# Mutating a minibinder against a GDSL-like lipase

A helix-borne tyrosine, lying beside a β-strand, marks this site on a GDSL-like lipase/acylhydrolase family protein from Enterobacterales.

Target sequence: MKILIFLVLMIMSNTSFSKSLFIGDSLTYSLASSFSKIEPVDAKFLESTGLKSDNILSWTDYIETMDLSNYDRIYIVLGINDMINENDEIFYQDRVDTFIMSLLNKNKNIIWLLPPVLKNAKHESMLLYTRSIIKAACIEHSVDFFDMRDVLGYNFMQTVNDRNIRTDDGIHITPYGADRVITNLLLR

Starting minibinder, 63 residues: MIEFIKESPSKRKRLFRVTDSETGEVSYLVESLLDTPSGNNLYKLYGADKILTDEEIEAKLSE

Here is the predicted structure of the unmutated complex.
């Protein structure tokens, strides 16, 4: 009896169930699809969503419906739809802090993927506020982060090595662009 | 407030009810499992803008 129970526990402890979760906006799909080629992954995503507005979805309320306890790591792909100016900073800080605290209550292993550069210069200038607020909140709460601009560029670049890394809309990430992000994220 | 309601028999769809905290308006959110290589569960979410009856919810989950 005890030897059989010990062998079952050893088998269970030696099986890999290390699985990651991606949650976020429309950028999530290509990133999670790229990740799935390397490691097991789940994803849940909804385009046009963020933390500034909950008109489409409250992400803080939605994560409360999830069982996050068994994921090895949770990747957050939010921010690209959160257009922040000086008047929004305090409100947005509160939204980001609330989301991070709710998420940390469910799982400690979180990495926030900061939004890549946008082609539209006006939107990009607002994302500078967005990234700064998210990054500061991550630092304050000891949450890891990865700036996708380190891979996709701090100025908008549609191609690398004669291959598209961004789609024609100047927002989304191609499969090749996502492969570059995921490779650099995992090797960092 | 977001509440899980049920999973479809095929387990490819999950239904949630969304209640607006200010207006009390009810809407619906559906998780739909995408066709991906086995071992990965990628869900695209869809919102529903109208109030649904219990019968309409069951029909939606049967899709």
């Amino acid at each position: 009896m005890k030897i059989l129970i010990f062998l079952v526990l050893m088998i269970m402890s030696n099986t890999s169930f290390s699985k990651s979760l991606f949650i976020g906006d429309s950028l999530t799909y290509s990133l999670a699809s790229s990740f799935s080629k390397i490691e097991p992954v789940d994803a849940k995503f909804l385009e046009s969503t963020g933390l500034k507005s909950d008109n489409i979805l409250s992400w803080t309320d939605y994560i409360e419906t999830m069982d996050l306890s068994n994921y090895d790591r949770i990747y957050i792909v939010l921010g690209i739809n959160d257009m922040i100016n000086e008047n929004d900073e305090i409100f947005y800080q509160d939204r980001v802090d609330t989301f991070i605290m709710s998420l940390l209550n469910k799982n400690k292993n979180i990495i926030w993927l900061l939004p890549p550069v946008l082609k539209n210069a006006k939107h990009e200038s607002m994302l500078l506020y967005t990234r700064s607020i998210i990054k500061a909140a991550c630092i304050e709460h000891s949450v890891d982060f990865f700036d996708m601009r380190d891979v996709l560029g701090y100025n908008f670049m549609q191609t690398v090595n004669d291959r598209n890394i961004r789609t024609d809309d100047g927002i989304h990430i191609t499969p090749y662009g996502a492969d570059r992000v995921i490779t650099n994220l995992l090797l960092r | 407030m977001i509440e899980f309601i049920k999973e479809s028999p095929s387990k490819r769809k999950r239904l949630f009810r969304v209640t607006d905290s200010e207006t009390g308006e009810v809407s619906y959110l559906v998780e739909s499992l995408l066709d991906t290589p086995s071992g990965n569960n990628l869900y695209k979410l869809y919102g529903a803008d109208k109030i649904l009856t219990d019968e309409e919810i069951e029909a939606k989950l049967s899709e």

All structures and binding effects here are model predictions, and experiments might disagree.

The binder's fourth strand pairs with target A43 and F45, while side chains from several strands gather around that tyrosine, target Y62. Each mutant is made from, and compared with, the baseline: the best design so far.

## F16Y+L34Y+K44G+L45E

What do two tyrosines, plus glycine and glutamate in strand 4, do?

Prediction: They greatly diminish binding, and no reliable complex emerges. In the baseline, binder F16 touches target Y62 and T65, binder L34 and K44 meet target F45, and binder L45 nestles among target K44, F45, L46 and Y62. A charge in that largely nonpolar niche is plausibly costly, though any of the four mutations could contribute.

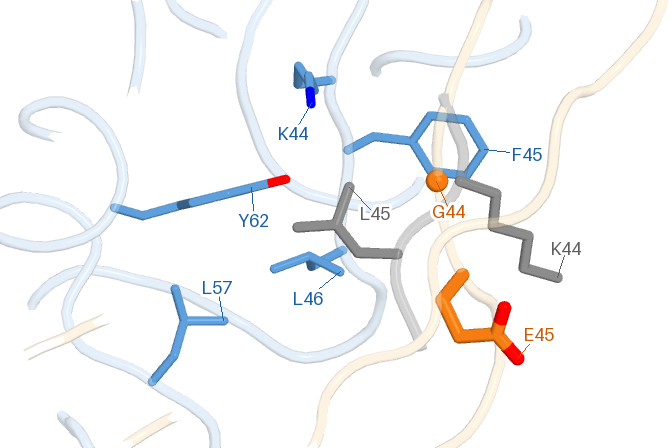
L45E and K44G, with old side chains gray, new ones orange, and target residues, including F45, L46 and Y62, blue. These views use one predicted model apiece and draw its polar contacts as dashes; some don't hold up in repeat predictions, and the text doesn't count them.

## L42A

What happens when this strand 4 leucine shrinks to alanine?

Prediction: Binding is expected to diminish sharply. Binder L42 rests against target Y29, and the mutant has no dependable placement. Alanine is probably too short to reach the ring.

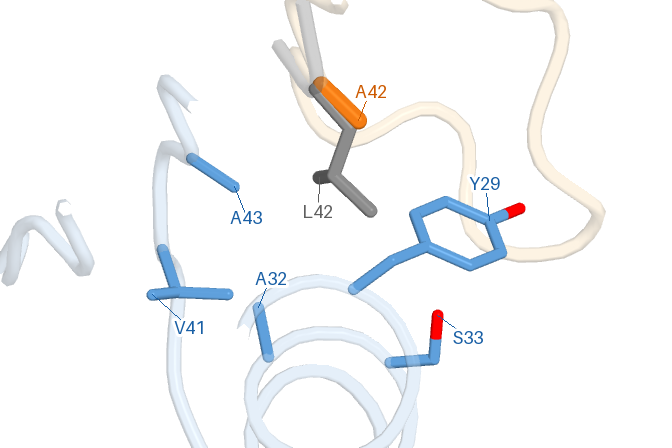
L42A near target Y29, A32 and A43.

## L34I+N41G+Y43T+K44E

How does a loop isoleucine fare alongside three strand 4 mutations?

Prediction: Modelled binding diminishes greatly, leaving the docking uncertain. Binder N41 normally hydrogen-bonds to target D42, binder Y43 lies against target K44, and the other two positions touch target F45. Glycine removes a hydrogen-bonding side chain and may loosen the strand, but its effect is not isolated.

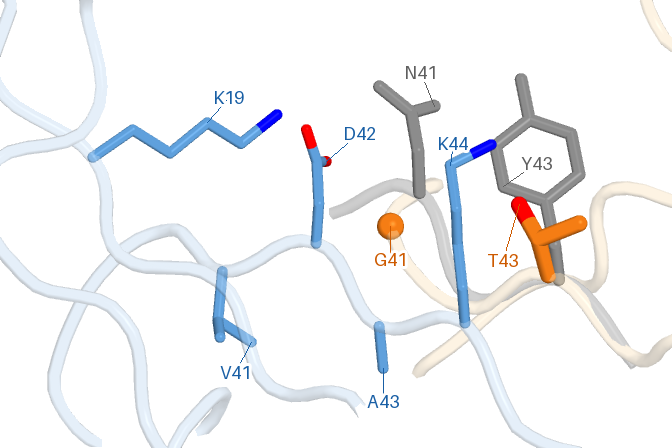
Y43T and N41G beside target D42, A43 and K44.

## M1N+F16M+E31L+N40W

What follows from mutating three strands and adding a loop tryptophan?

Prediction: The combination is predicted to diminish binding severely, with no trustworthy pose. Leucine cannot reproduce binder E31's salt bridge to target K44 or its hydrogen bond to target Y62. Binder M1, F16 and N40 contact target D61, Y62 and V41 respectively, so the cause may be shared.

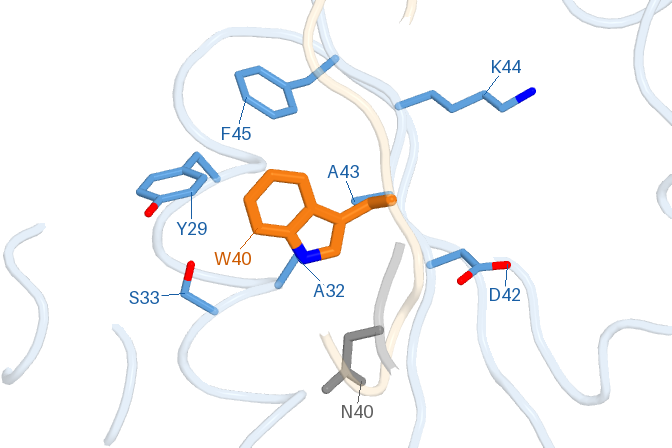
N40W overlaid on the baseline pose, with target Y29, A32 and S33.

## L34Q

Does glutamine in place of this loop leucine help or hurt?

Prediction: It strongly diminishes computed binding. Binder L34 leans on target Y29 and F45, whereas the mutant finds no convincing position. A polar amide likely suits these aromatic rings less well than a hydrocarbon does.

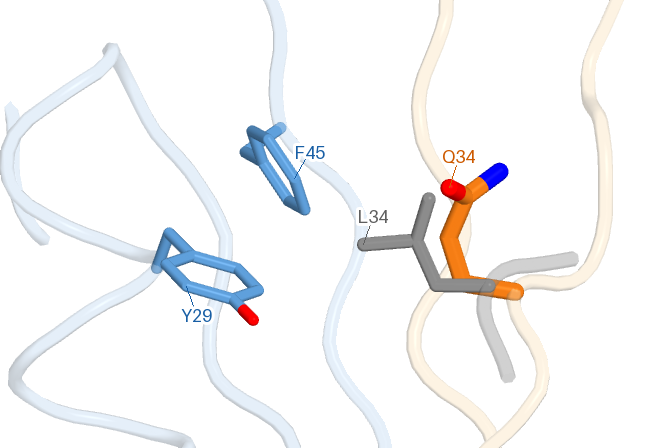
L34Q beside target Y29 and F45.

## I2R+N41W+Y43Q+L45Y

What comes of arginine in strand 1 and a reworked strand 4?

Prediction: Binding is predicted to diminish greatly, and the new contacts are unresolved. Binder I2 and L45 both touch target Y62 in the baseline, while binder N41 and Y43 pair with the target strand. Arginine adds charge to the cluster around the ring and tyrosine may crowd it, though neither is tested alone.

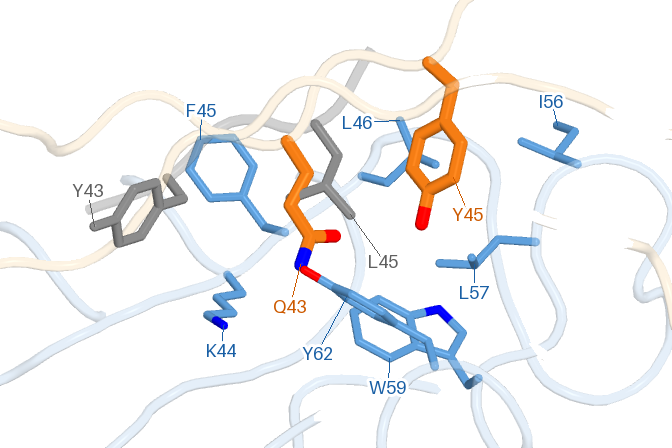
L45Y and Y43Q overlaid on the baseline pose, near target K44, L46 and Y62.

## E31W

How does tryptophan compare with glutamate in strand 3?

Prediction: The swap drastically diminishes modelled binding. Binder E31 links target K44 and Y62 through its carboxylate, and the mutant lacks a credible pose. Lost polar bonds, added bulk or both could explain this.

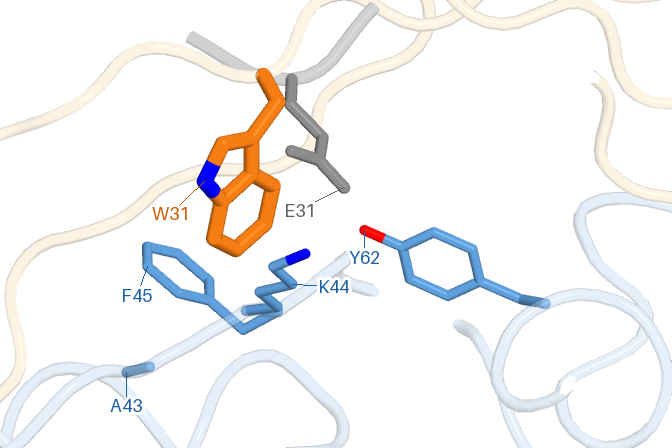
E31W overlaid on the baseline pose, near target K44 and Y62.

## L29E+L34F+N41A+K44M

What if strand 3 gains a charge while three other positions receive nonpolar side chains?

Prediction: Expected binding diminishes steeply, without a settled complex. Glutamate replaces binder L29, which touches target Y62, and alanine cannot make binder N41's side-chain bond to target D42. The other mutations alter contacts with target F45, so no single cause stands out.

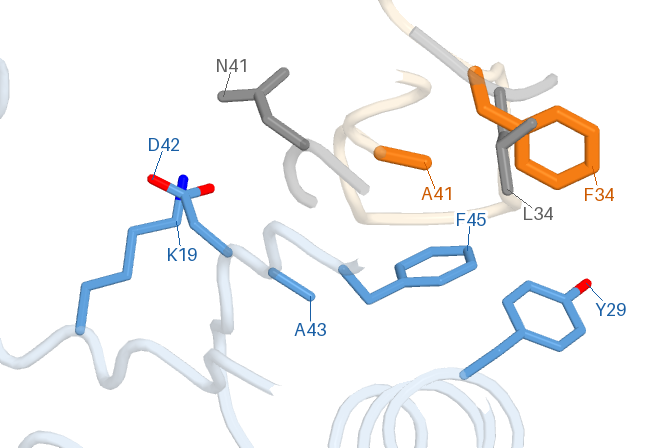
N41A and L34F overlaid on the baseline pose, near target Y29, D42 and F45.

## L29T

What does threonine alone do at this strand 3 position?

Prediction: It is predicted to diminish binding greatly. Binder L29 presses against target Y62, and the mutant cannot be placed reliably. Both threonine and the earlier glutamate are more polar than leucine, suggesting that the ring prefers a hydrophobic neighbour here.

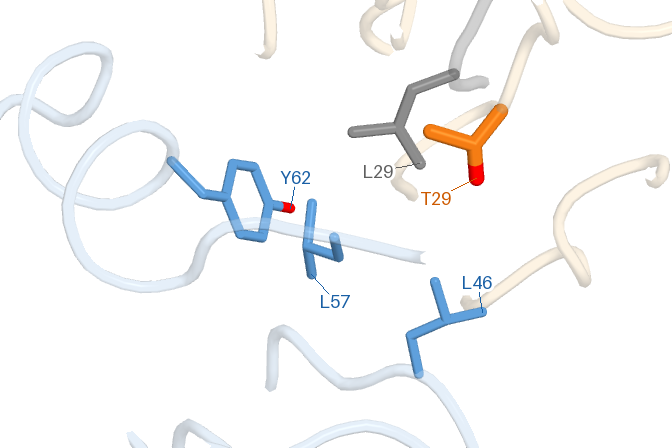
L29T near target L46, L57 and Y62.

## L45M

What happens when this strand 4 leucine becomes methionine?

Prediction: The mutation is predicted to boost binding, and the mutant becomes the baseline. Like leucine, M45 touches target K44, F45, L46 and Y62 and keeps the backbone bond to F45. Binder M1 loses its bond to target D61, and binder E31 stops packing against target Y62. A flexible side chain might fit more comfortably, but the contacts do not explain the gain.

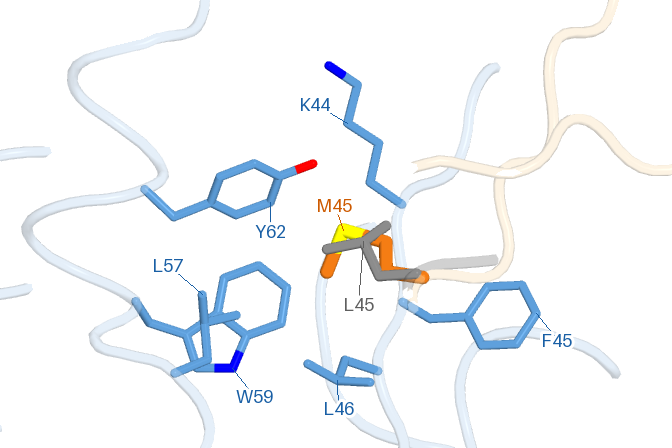
L45M among target K44, F45, L46 and Y62.

## Y43P

How does strand 4 respond to proline?

Prediction: Computed binding diminishes sharply, and the binder shifts. Y43's backbone bonds to target A43 and F45 give way to proline contacts with target S36 and V41. New contacts with target D42, L57 and D61 appear, but binder G39, N40 and N41 each lose a hydrogen bond. Proline has no backbone NH, which probably disrupts the strand pairing.

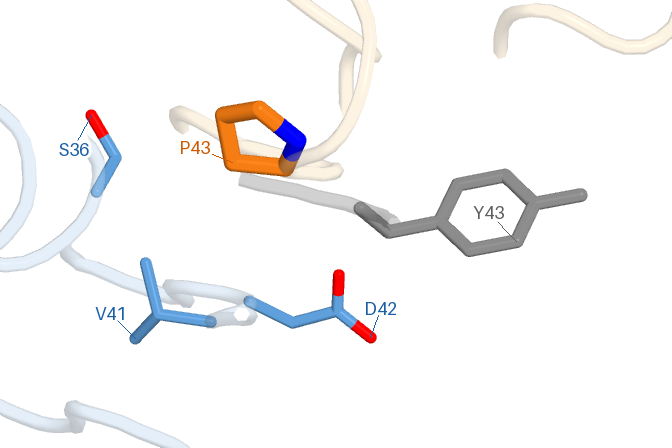
Y43P near target S36, V41 and D42, with the old binder overlaid on the new pose.

## M1G+R14P+N41G+M45L

What do two glycines, a strand 2 proline and a return to leucine produce?

Prediction: Together they greatly diminish modelled binding, with no clear docking. Binder M1 only grazes target D61, and replacing binder R14 removes a like charge near target K44. However, proline may distort strand 2, and glycine forfeits N41's side-chain bond to target D42. M45L also undoes the earlier gain.

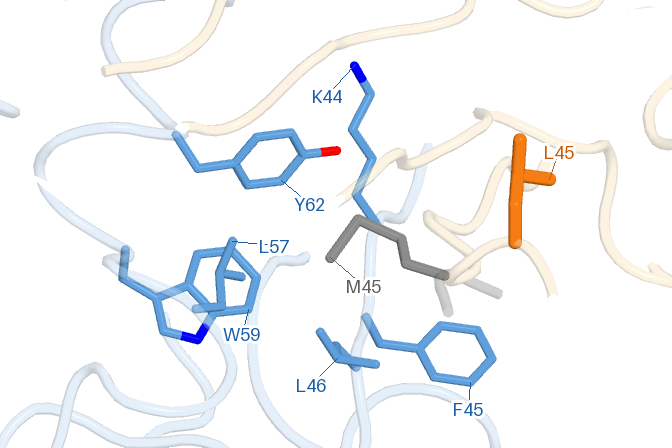
M45L overlaid on the baseline pose, near target F45, L46 and Y62.

## M1K

Does lysine at the start of strand 1 make a difference?

Prediction: Binding is expected to diminish greatly. Methionine and lysine both merely brush target D61, and no salt bridge appears. The contacts leave this result unexplained.

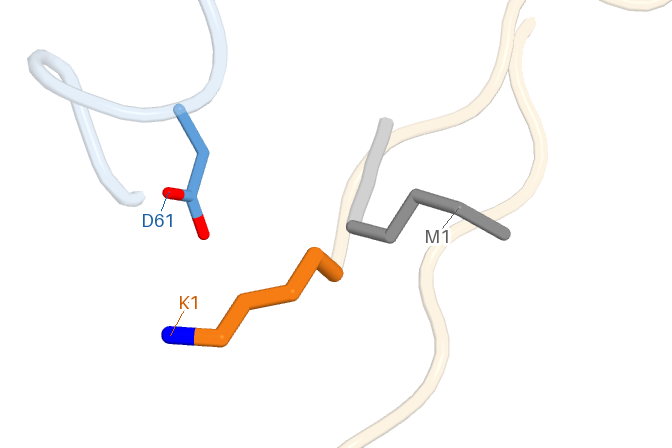
M1K beside target D61.

## L42I+M45L+Y46G+G47I

What results from four mutations along strand 4?

Prediction: They boost computed binding, and all four carry into the new baseline. Binder I42 keeps leucine's contacts with target Y29, A32 and A43 and adds F45. Binder I47 reaches target L46, where glycine had no steady contact, and binder N41 gains a backbone bond to target V41.

Binder L45 retains methionine's partners, while binder G46, like the tyrosine before it, hardly meets target L46. Broader hydrophobic contact and longer strand pairing plausibly explain the gain, but no mutation earns individual credit.

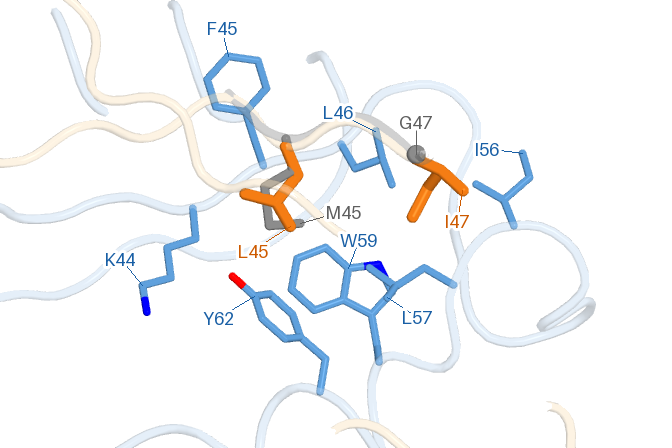
M45L and G47I near target F45, L46, I56 and Y62.

## R14F+E31D+N41R+Y43R

What happens when charges are rearranged across the binder's strands?

Prediction: This set is predicted to diminish binding severely, leaving no reliable pose. Phenylalanine removes a like charge near target K44, but two arginines arrive at positions facing target D42 and K44, the latter a possible repulsion. Aspartate may also be too short to preserve binder E31's bonds.

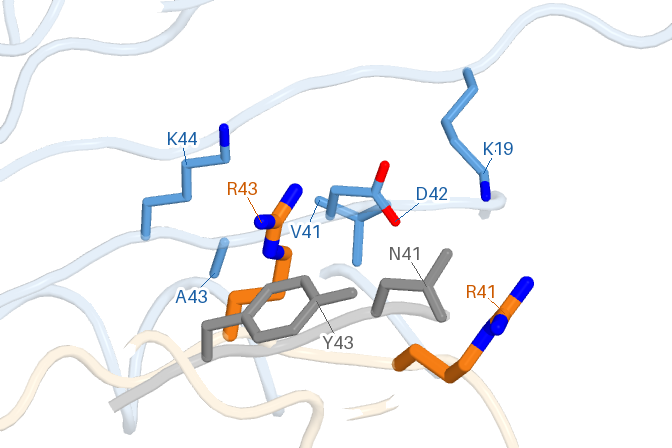
N41R and Y43R beside target V41, D42 and K44.

## E22K

What does reversing this loop charge do?

Prediction: Modelled binding is essentially unchanged, so the baseline stays. Binder E22 has no steady target contact and K22 only skims target D54, probably too lightly to matter.

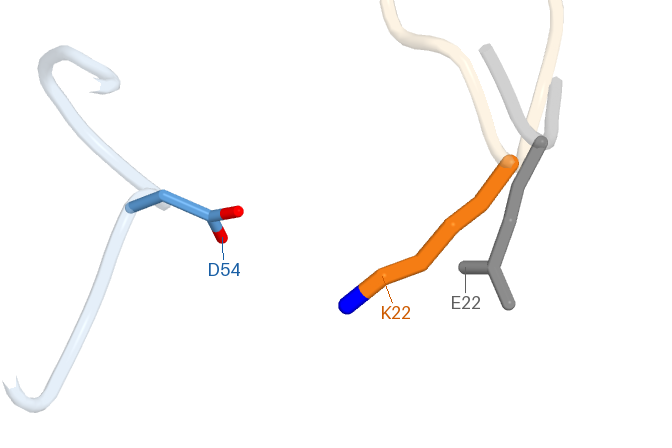
E22K near target D54.

## What the target wants

The best design is the start plus L42I+Y46G+G47I: MIEFIKESPSKRKRLFRVTDSETGEVSYLVESLLDTPSGNNIYKLGIADKILTDEEIEAKLSE

Together these mutations are predicted to boost binding greatly over the start, with a confidently modelled interface.

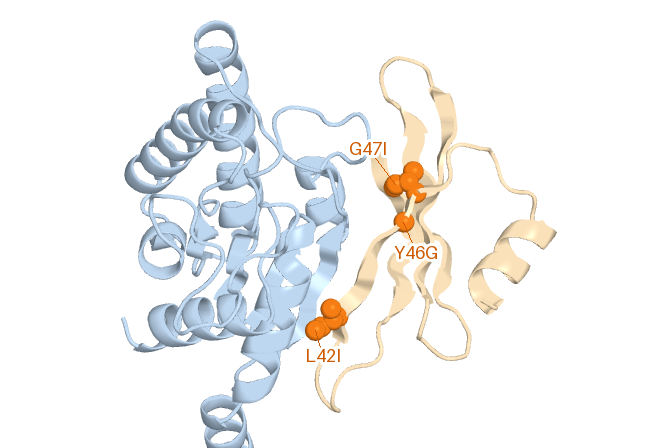
The final complex, with the target pale blue, the binder pale orange and side chains that differ from the start as orange spheres.

The predictions favor a binder strand whose N41 and Y43 pair with the backbone of target V41, A43 and F45. Around it they favor sizeable hydrophobic side chains: binder L34 and I42 against target Y29 and F45, leucine or methionine at binder 45, and binder I47 against target L46. Binder I2, F16 and L29 cover the helix bearing target Y62 and T65. Polar groups belong where they have partners, with binder E31 meeting target K44 and Y62, and binder N41 meeting target D42.

Single mutants argue against proline at binder 43, alanine at 42, polar replacements at 29 or 34, tryptophan at 31 and lysine at 1. The preferences for binder N41, I42 and I47 are less certain, because they rest on combined mutations.